Engineer: The target is a histidine phosphatase family protein from Phycisphaerae: MQPTDNARLWLVRHGETDYNVAGRIQGQIPTELNANGHAQAAKLARYFAPKPFAAVWSSDLPRARQTAEAIAAPLKLPVNTTTDFRERNFGQFEGKTTDEIHLIKKSMGLTSTGDLAEWSGVPGIESDEELWGRFANTMKKLSTDYRGKDVLIITHGGAIKLALYKILGIPTGQPRRFPLSNGILAITQFRNDAFYLLSMVDLPLLFDHETSADTATSKPKLST

The starting design is a 63-residue minibinder: MRSEEEERLFKKYKKILMRRAKEEGANVTEEQIDYFLDNIDLLEATERMIYMLMDMLLDAYKP

Computed backbone of the complex, before any changes:
Amino acid sequence: MQPTDNARLWLVRHGETDYNVAGRIQGQIPTELNANGHAQAAKLARYFAPKPFAAVWSSDLPRARQTAEAIAAPLKLPVNTTTDFRERNFGQFEGKTTDEIHLIKKSMGLTSTGDLAEWSGVPGIESDEELWGRFANTMKKLSTDYRGKDVLIITHGGAIKLALYKILGIPTGQPRRFPLSNGILAITQFRNDAFYLLSMVDLPLLFDHETSADTATSKPKLST
Amino acid sequence: MRSEEEERLFKKYKKILMRRAKEEGANVTEEQIDYFLDNIDLLEATERMIYMLMDMLLDAYKP
């Protein structure tokens, strides 16, 4: 990587919470890592420790900050926090399951899908444009602030999925029927006025939150 | 600027995507396929990862 190249931005999902296990949408509720989530954060810390990162940035939500603090300690770096890397604000639906959300939407006369992909017309939920706007703007700032360097960004499953859709030009107003793995690390770079996906790394330790025997055949969980 | 190997992979995956779009009834354009592939580092990505991302793209363009 040339010293004048924009930074490589490593998007990392936070460790497990009890809401993840229960299948409840977290959004911006300040949930914390559970015991397994802390163990996952420690495994991430060992994975990243030998790499020459220049900075650790994180969502300010506790689950992301706690994961970032575990990762940053062996790197001897401070954790920089921002609200710009928060998960989607889900408003009134925060804390609810997919089934509960479906019933609430139905009682409001709104169209509902089996997936929570369509947020249009739901009052108080942050749009794809609002989320990507704050996320991408800060990513662009970090890209130039850390030229020639690698930067960790600890964030949330929904935000990473939206970023992938935006980077790859996949329309976001469609139902999100294809699940993404919860343990995906995405490495991005801003080049020629667009973000590029340089790589994705499966982190099996984040996939196997309950057993070591689990494989790619597991059904996806809600990513908040 | 793409290397010879990057160009080979681009052409390979584009051919696969064009065929799958037709077979699966996905309303994705050649330009949208080009953009998708242009924004992936085809040398660093695993083949498994690229096929997963193709599934995401085609699913988004199905009626």
């Amino acid at each position: 990587m040339q010293p004048t190249d924009n930074a490589r931005l490593w998007l990392v999902r936070h460790g497990e919470t009890d809401y993840n296990v229960a299948g409840r949408i977290q959004g911006q509720i300040p949930t914390e890592l559970n015991a397994n989530g802390h163990a996952q954060a420690a495994k991430l810390a060992r994975y990243f420790a030998p790499k020459p990162f220049a900075a650790v940035w994180s969502s300010d939500l506790p689950r992301a900050r706690q994961t970032a603090e575990a990762i940053a300690a062996p790197l001897k770096l401070p954790v920089n926090t921002t609200t710009d890397f928060r998960e989607r604000n889900f408003g009134q639906f925060e804390g609810k399951t997919t089934d509960e959300i479906h019933l609430i939407k139905k009682s409001m006369g709104l169209t509902s899908t089996g997936d929570l992909a369509e947020w249009s017309g739901v009052p108080g939920i942050e749009s794809d444009e609002e989320l990507w706007g704050r996320f991408a703007n800060t990513m662009k700032k970090l890209s130039t602030d850390y030229r020639g360097k690698d930067v960790l960004i600890i964030t949330h499953g929904g935000a990473i999925k939206l970023a992938l859709y935006k980077i790859l030009g996949i329309p976001t107003g469609q139902p999100r029927r294809f699940p993404l793995s919860n343990g995906i690390l995405a490495i991005t770079q801003f080049r020629n006025d667009a973000f590029y996906l340089l790589s994705m790394v499966d982190l099996p330790l984040l996939f196997d939150h309950e057993t070591s025997a689990d494989t790619a055949t597991s059904k996806p969980k809600l990513s908040t | 600027m793409r290397s010879e190997e990057e160009e080979r992979l681009f052409k390979k995956y584009k051919k696969i995507l064009m065929r799958r779009a037709k077979e699966e009834g996905a309303n994705v354009t050649e330009e949208q396929i080009d953009y998708f592939l242009d924004n992936i580092d085809l040398l660093e990505a695993t083949e498994r990862m690229i096929y997963m991302l193709m599934d995401m793209l085609l699913d988004a363009y199905k009626p």

Where does it sit?

Analyst: All structures and outcomes here are computed, with no experimental check. The site spans the target's helical Tyr165 to Leu168, a loop from Gly169 to Phe178, and strand residues between Arg191 and Met200. The binder meets it with its second and third helices and the loop between them. Residues numbered up to 63 below are the binder's, and higher numbers are the target's. Each design is compared with the template, the best design so far.

Engineer: Does p.Met56Glu improve complementarity at the interface?

Analyst: Yes, predicted binding improves. Met56, in the third helix, packs against the target's Tyr165, Ile170 and Phe178. Glutamate gives up Ile170 but touches Arg177 and hydrogen-bonds to Tyr165 and the Phe178 backbone, while binder Leu53 also reaches Phe178. The carboxylate probably satisfies polar groups that methionine leaves unused. This design becomes the template.

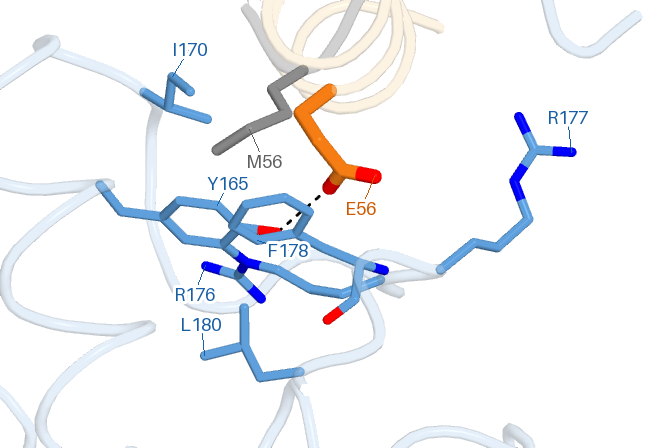
The p.Met56Glu substitution near Tyr165, Arg177 and Phe178, with the old side chain gray, the new one orange and target residues blue. Throughout, dashed lines are the polar contacts of just the one model drawn; the text follows the consensus of the predictions, so the two can differ.

Engineer: Describe the binding consequence of p.Leu57Tyr.

Analyst: Decline, and a large predicted one. Leu57, in the third helix, rests against the target's Ile170. With tyrosine there is no reliable docked arrangement to inspect. A longer, rigid ring may not fit where leucine does.

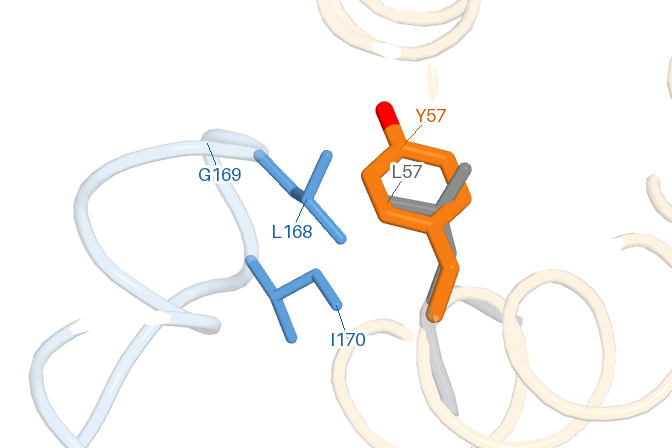
The p.Leu57Tyr variant laid onto the earlier pose, beside Leu168, Gly169 and Ile170.

Engineer: What's p.Asn39Asp likely to do to binding?

Analyst: Likely diminish it greatly. In the template, Asn39 of the second helix hydrogen-bonds to the target's Phe195 backbone and pairs main chain to main chain with Leu197. The aspartate design cannot be placed with confidence, so any explanation is tentative. It swaps an amide that can donate hydrogen bonds for a negative group, a poor partner for backbone carbonyls.

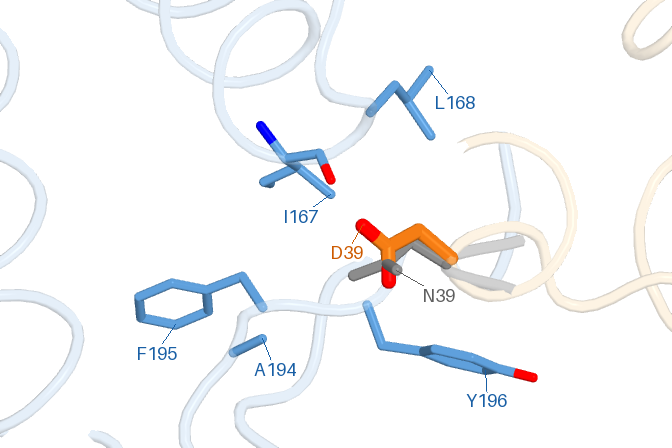
The p.Asn39Asp variant laid onto the earlier pose, near Ile167, Phe195 and Tyr196.

Engineer: Compare p.Asn39Arg with the template: which binds more tightly?

Analyst: The variant, by prediction. Arginine drops the Phe195 hydrogen bond, keeps the Leu197 backbone pairing and lies against the target's Ile167, Leu168, Ala194 and Tyr196. Binder Asp41 also gains a salt bridge to Arg191. A long, positively tipped side chain seems to suit this junction of helix and strand. The template now carries p.Asn39Arg/p.Met56Glu.

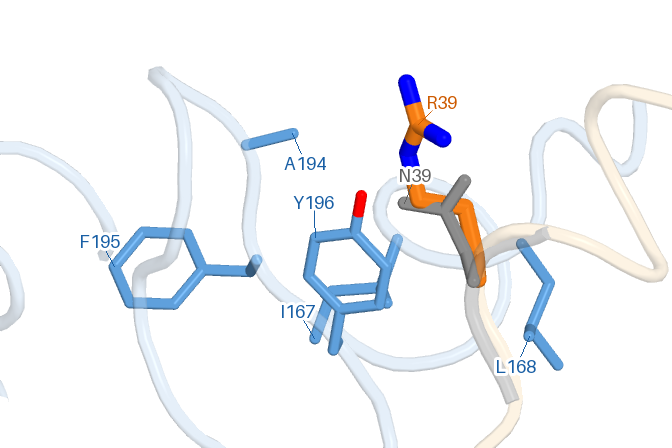
The p.Asn39Arg substitution among Ile167, Leu168, Ala194 and Tyr196.

Engineer: Should p.Glu44Gln be considered a gain-of-binding variant?

Analyst: No, it is predicted to be neutral. Glu44, in the binder's loop, only grazes the target's Leu198, and glutamine brushes Leu198 and Ser199. Its charge apparently matters little at this fringe. The bridge from Asp41 to Arg191 disappears without evident cost, and the template keeps Glu44.

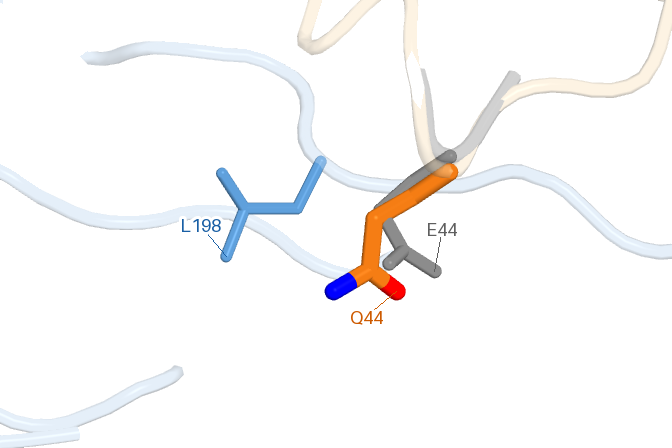
The p.Glu44Gln substitution beside Leu198.

Engineer: Does p.Ala60Trp make the interface more complementary?

Analyst: No, modelled binding worsens sharply. Ala60, late in the third helix, sits against the target's Pro171 and Gln174. Tryptophan keeps those and adds Ile170, Thr172 and Arg176, while binder Glu56 stops packing against Arg177. The bulky ring may disturb how the helix seats on the loop. Touching more residues need not mean a better fit.

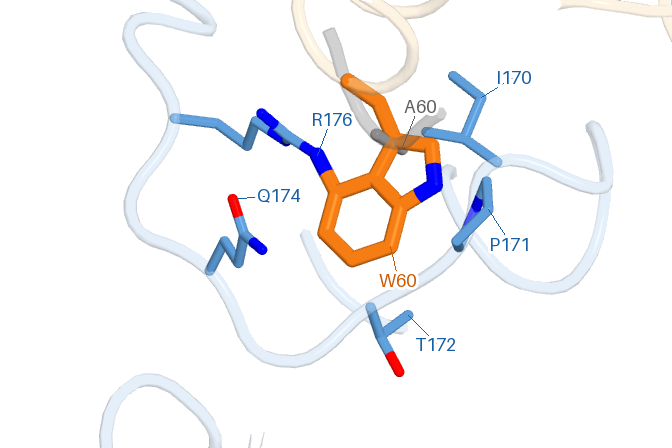
The p.Ala60Trp substitution beside Ile170, Pro171, Thr172, Gln174 and Arg176.

Engineer: What is the consequence of p.Glu56Lys?

Analyst: Decline, the prediction says. Glu56 in this template hydrogen-bonds to the target's Tyr165 and the backbone of Arg177 and Phe178. Lysine loses Tyr165 and Arg177, instead bonding to the backbone of Phe178 and Pro179 and packing against Phe178 and Leu180. A positive charge is plausibly unwelcome beside Arg176 and Arg177.

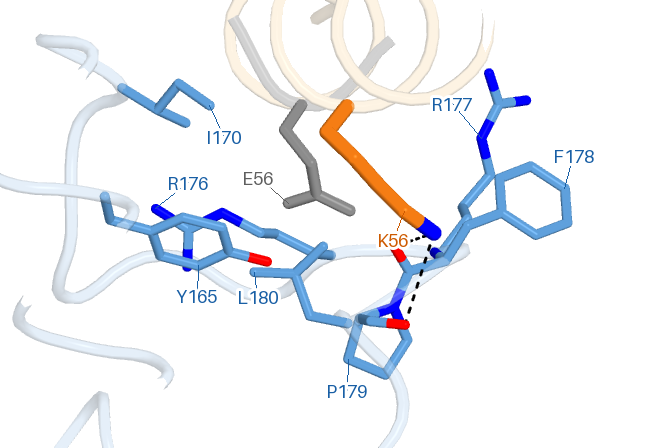
The p.Glu56Lys substitution near Tyr165, Arg177, Phe178, Pro179 and Leu180.

Engineer: What's p.Glu56Asp likely to do?

Analyst: Likely nothing to binding. The shorter acid retains the hydrogen bonds to the target's Tyr165 and the Arg177 backbone, and packs against Tyr165, Arg176 and Phe178. The bond to the Phe178 backbone goes, as does binder Asp59's packing against Arg177. Either acid seems able to reach enough polar partners, and Glu56 stays.

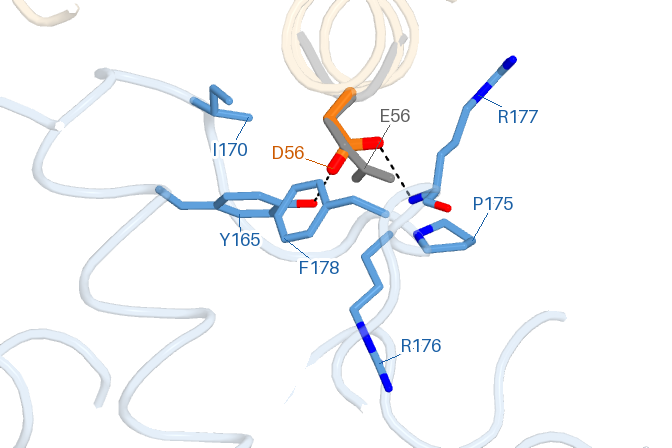
The p.Glu56Asp substitution near Tyr165, Arg176, Arg177 and Phe178.

Engineer: Which binds more tightly, p.Arg39Lys or the template?

Analyst: Neither; they look equivalent in the predictions. Lysine keeps the target's Tyr196 and the Leu197 backbone pairing, but leaves Ile167, Leu168 and Ala194, and binder Asp41 loses its bridge to Arg191. Arginine's wider contacts therefore seem dispensable. What the two share, length and positive charge, is the likelier advantage. Arg39 remains.

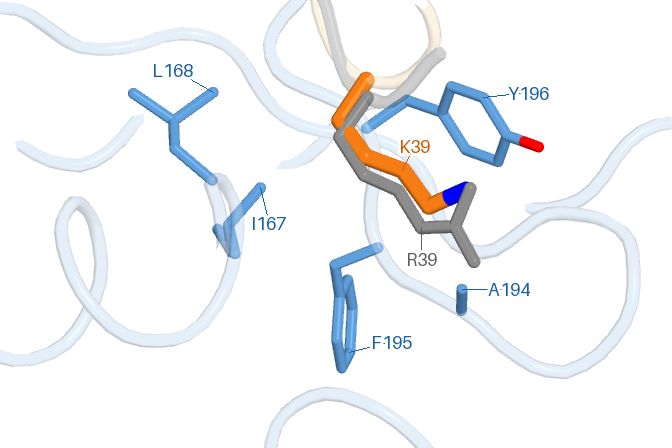
The p.Arg39Lys substitution near Ile167, Leu168, Ala194 and Tyr196.

Engineer: Does p.Tyr61Gly count as a gain of binding?

Analyst: No, computed binding is about the same. Tyr61, at the end of the third helix, leans on the target's Pro171, whereas glycine makes no lasting contact. Binder Glu56 and Asp59 also stop packing against Arg177, and Glu56 loses its bond to the Phe178 backbone. The ring appears to contribute little, though the template retains it.

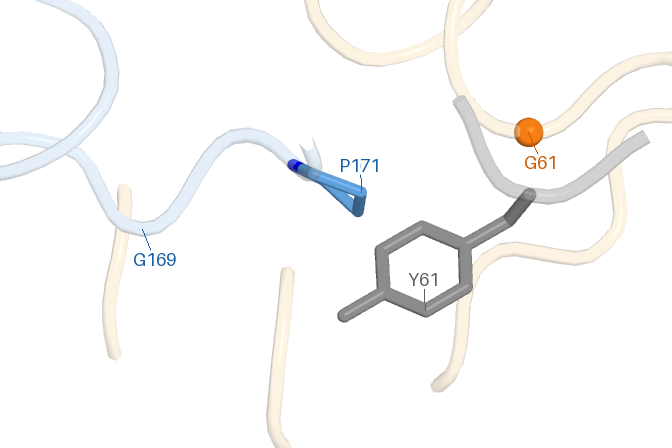
The p.Tyr61Gly substitution beside Gly169 and Pro171.

Engineer: Does p.Glu56Trp improve the fit to the target?

Analyst: No, predicted binding is essentially unchanged. Tryptophan forfeits glutamate's hydrogen bonds and packs against the target's Leu164, Tyr165, Ile170, Arg177 and Phe178. Broad nonpolar contact probably compensates, so an acid is not required here. The template is unchanged.

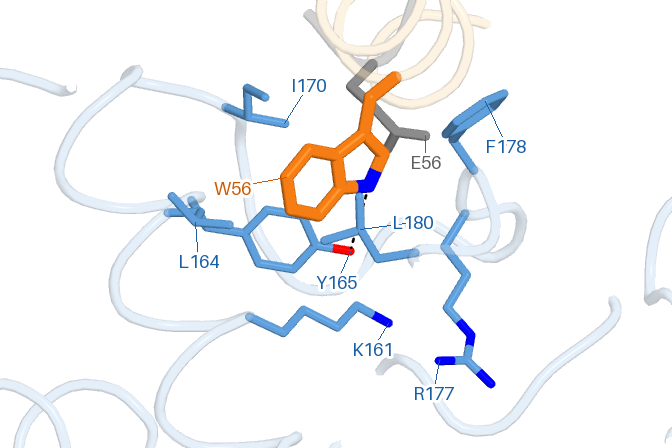
The p.Glu56Trp substitution among Leu164, Tyr165, Ile170, Arg177 and Phe178.

Engineer: Give me a verdict on the effect of p.Glu56Tyr.

Analyst: None, as modelled. Tyrosine leaves the target's Tyr165 to pack against Phe178, Pro179 and Leu180, hydrogen-bonding to the Pro179 backbone. Binder Met52 and Leu53 lose Phe178, while Asp59 gains it, and both Asp59 and Pro63 form new hydrogen bonds with Arg177. These gains and losses seem to cancel, and glutamate stays.

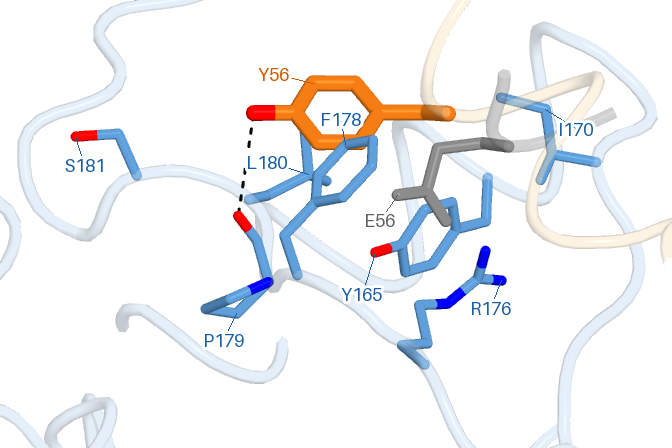
The p.Glu56Tyr substitution near Tyr165, Phe178, Pro179 and Leu180.

Engineer: What is p.Ala60Val likely to do to binding?

Analyst: Likely diminish it. Valine adds the target's Ile170 to alanine's contacts with Pro171 and Gln174, but binder Leu57 loses Ile170 and Asp59 no longer packs against Arg177. Even this modest enlargement may push its neighbors off the target, and a beta-branched residue also suits a helix less well than alanine.

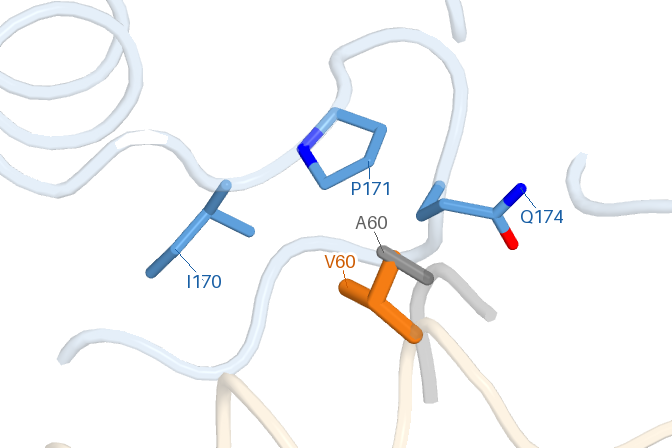
The p.Ala60Val substitution beside Ile170, Pro171 and Gln174.

Engineer: Between p.Ala60Leu and the template, which is tighter?

Analyst: The template, by a wide predicted margin. Leucine abandons the target's Pro171 and Gln174 for Tyr165 and Ile170, and binder Phe36 loses Ile170. Since leucine is comfortable in helices, size is the more plausible problem shared with valine and tryptophan. Ala60 is kept.

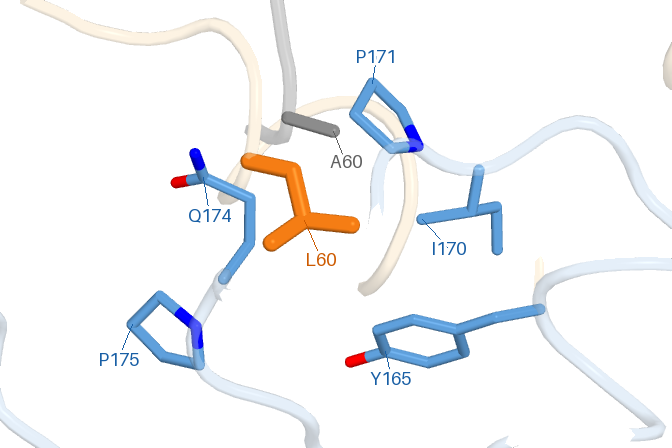
The p.Ala60Leu substitution near Tyr165, Ile170, Pro171 and Gln174.

Engineer: Should p.Asp41Glu be called a gain-of-binding variant?

Analyst: No, binding is expected to stay level. Like aspartate, glutamate at this loop position bridges to the target's Arg191, pairs with the Leu197 backbone and packs against Leu198, so the extra length seems easily accommodated. Binder Arg39 loses Leu168, and Glu56 and Asp59 stop packing against Arg177, with no apparent penalty. Asp41 stays.

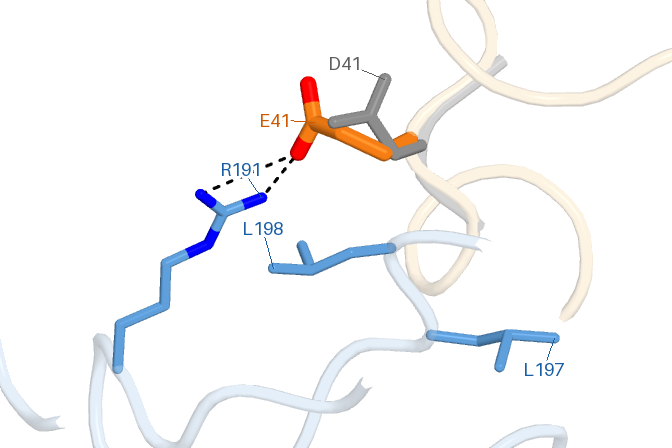
The p.Asp41Glu substitution beside Arg191, Leu197 and Leu198.

Engineer: Which design is best overall?

Analyst: The one carrying p.Asn39Arg/p.Met56Glu, which has a confidently modelled interface and is predicted to bind far better than the start. Its sequence is: MRSEEEERLFKKYKKILMRRAKEEGANVTEEQIDYFLDRIDLLEATERMIYMLMDELLDAYKP

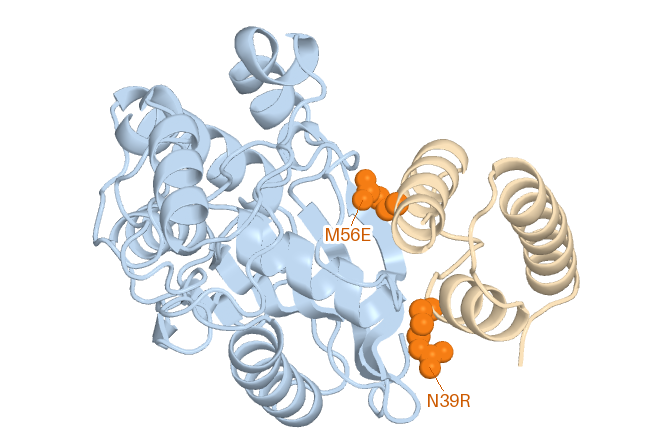
The final complex, with the target pale blue, the binder pale orange and the side chains at positions 39 and 56 as orange spheres.

Engineer: So what does this target want from a binder?

Analyst: The predictions favor a nonpolar center with polar anchors on either side. Binder Tyr35, Phe36, Ile40, Leu53 and Leu57 cover the target's Leu168 to Ile170, Met52 and Leu53 meet Phe178, and Met49 lies against the strand. Of these, only Leu57 is varied here. On one side, the main chain at 39 and 41 pairs with Leu197, and on the other, Asp59 forms a salt bridge with Arg177.

Position 39 does best with a long basic side chain, arginine or lysine. Position 56 favors glutamate, with aspartate, tryptophan and tyrosine about equal, suggesting that either hydrogen bonding or aromatic packing can serve. Position 60 favors a small alanine against Pro171 and Gln174. Either acid works at 41, while 44 and 61 tolerate the substitutions tried. The predictions argue against aspartate at 39, lysine at 56, tyrosine in place of Leu57, and added bulk at 60.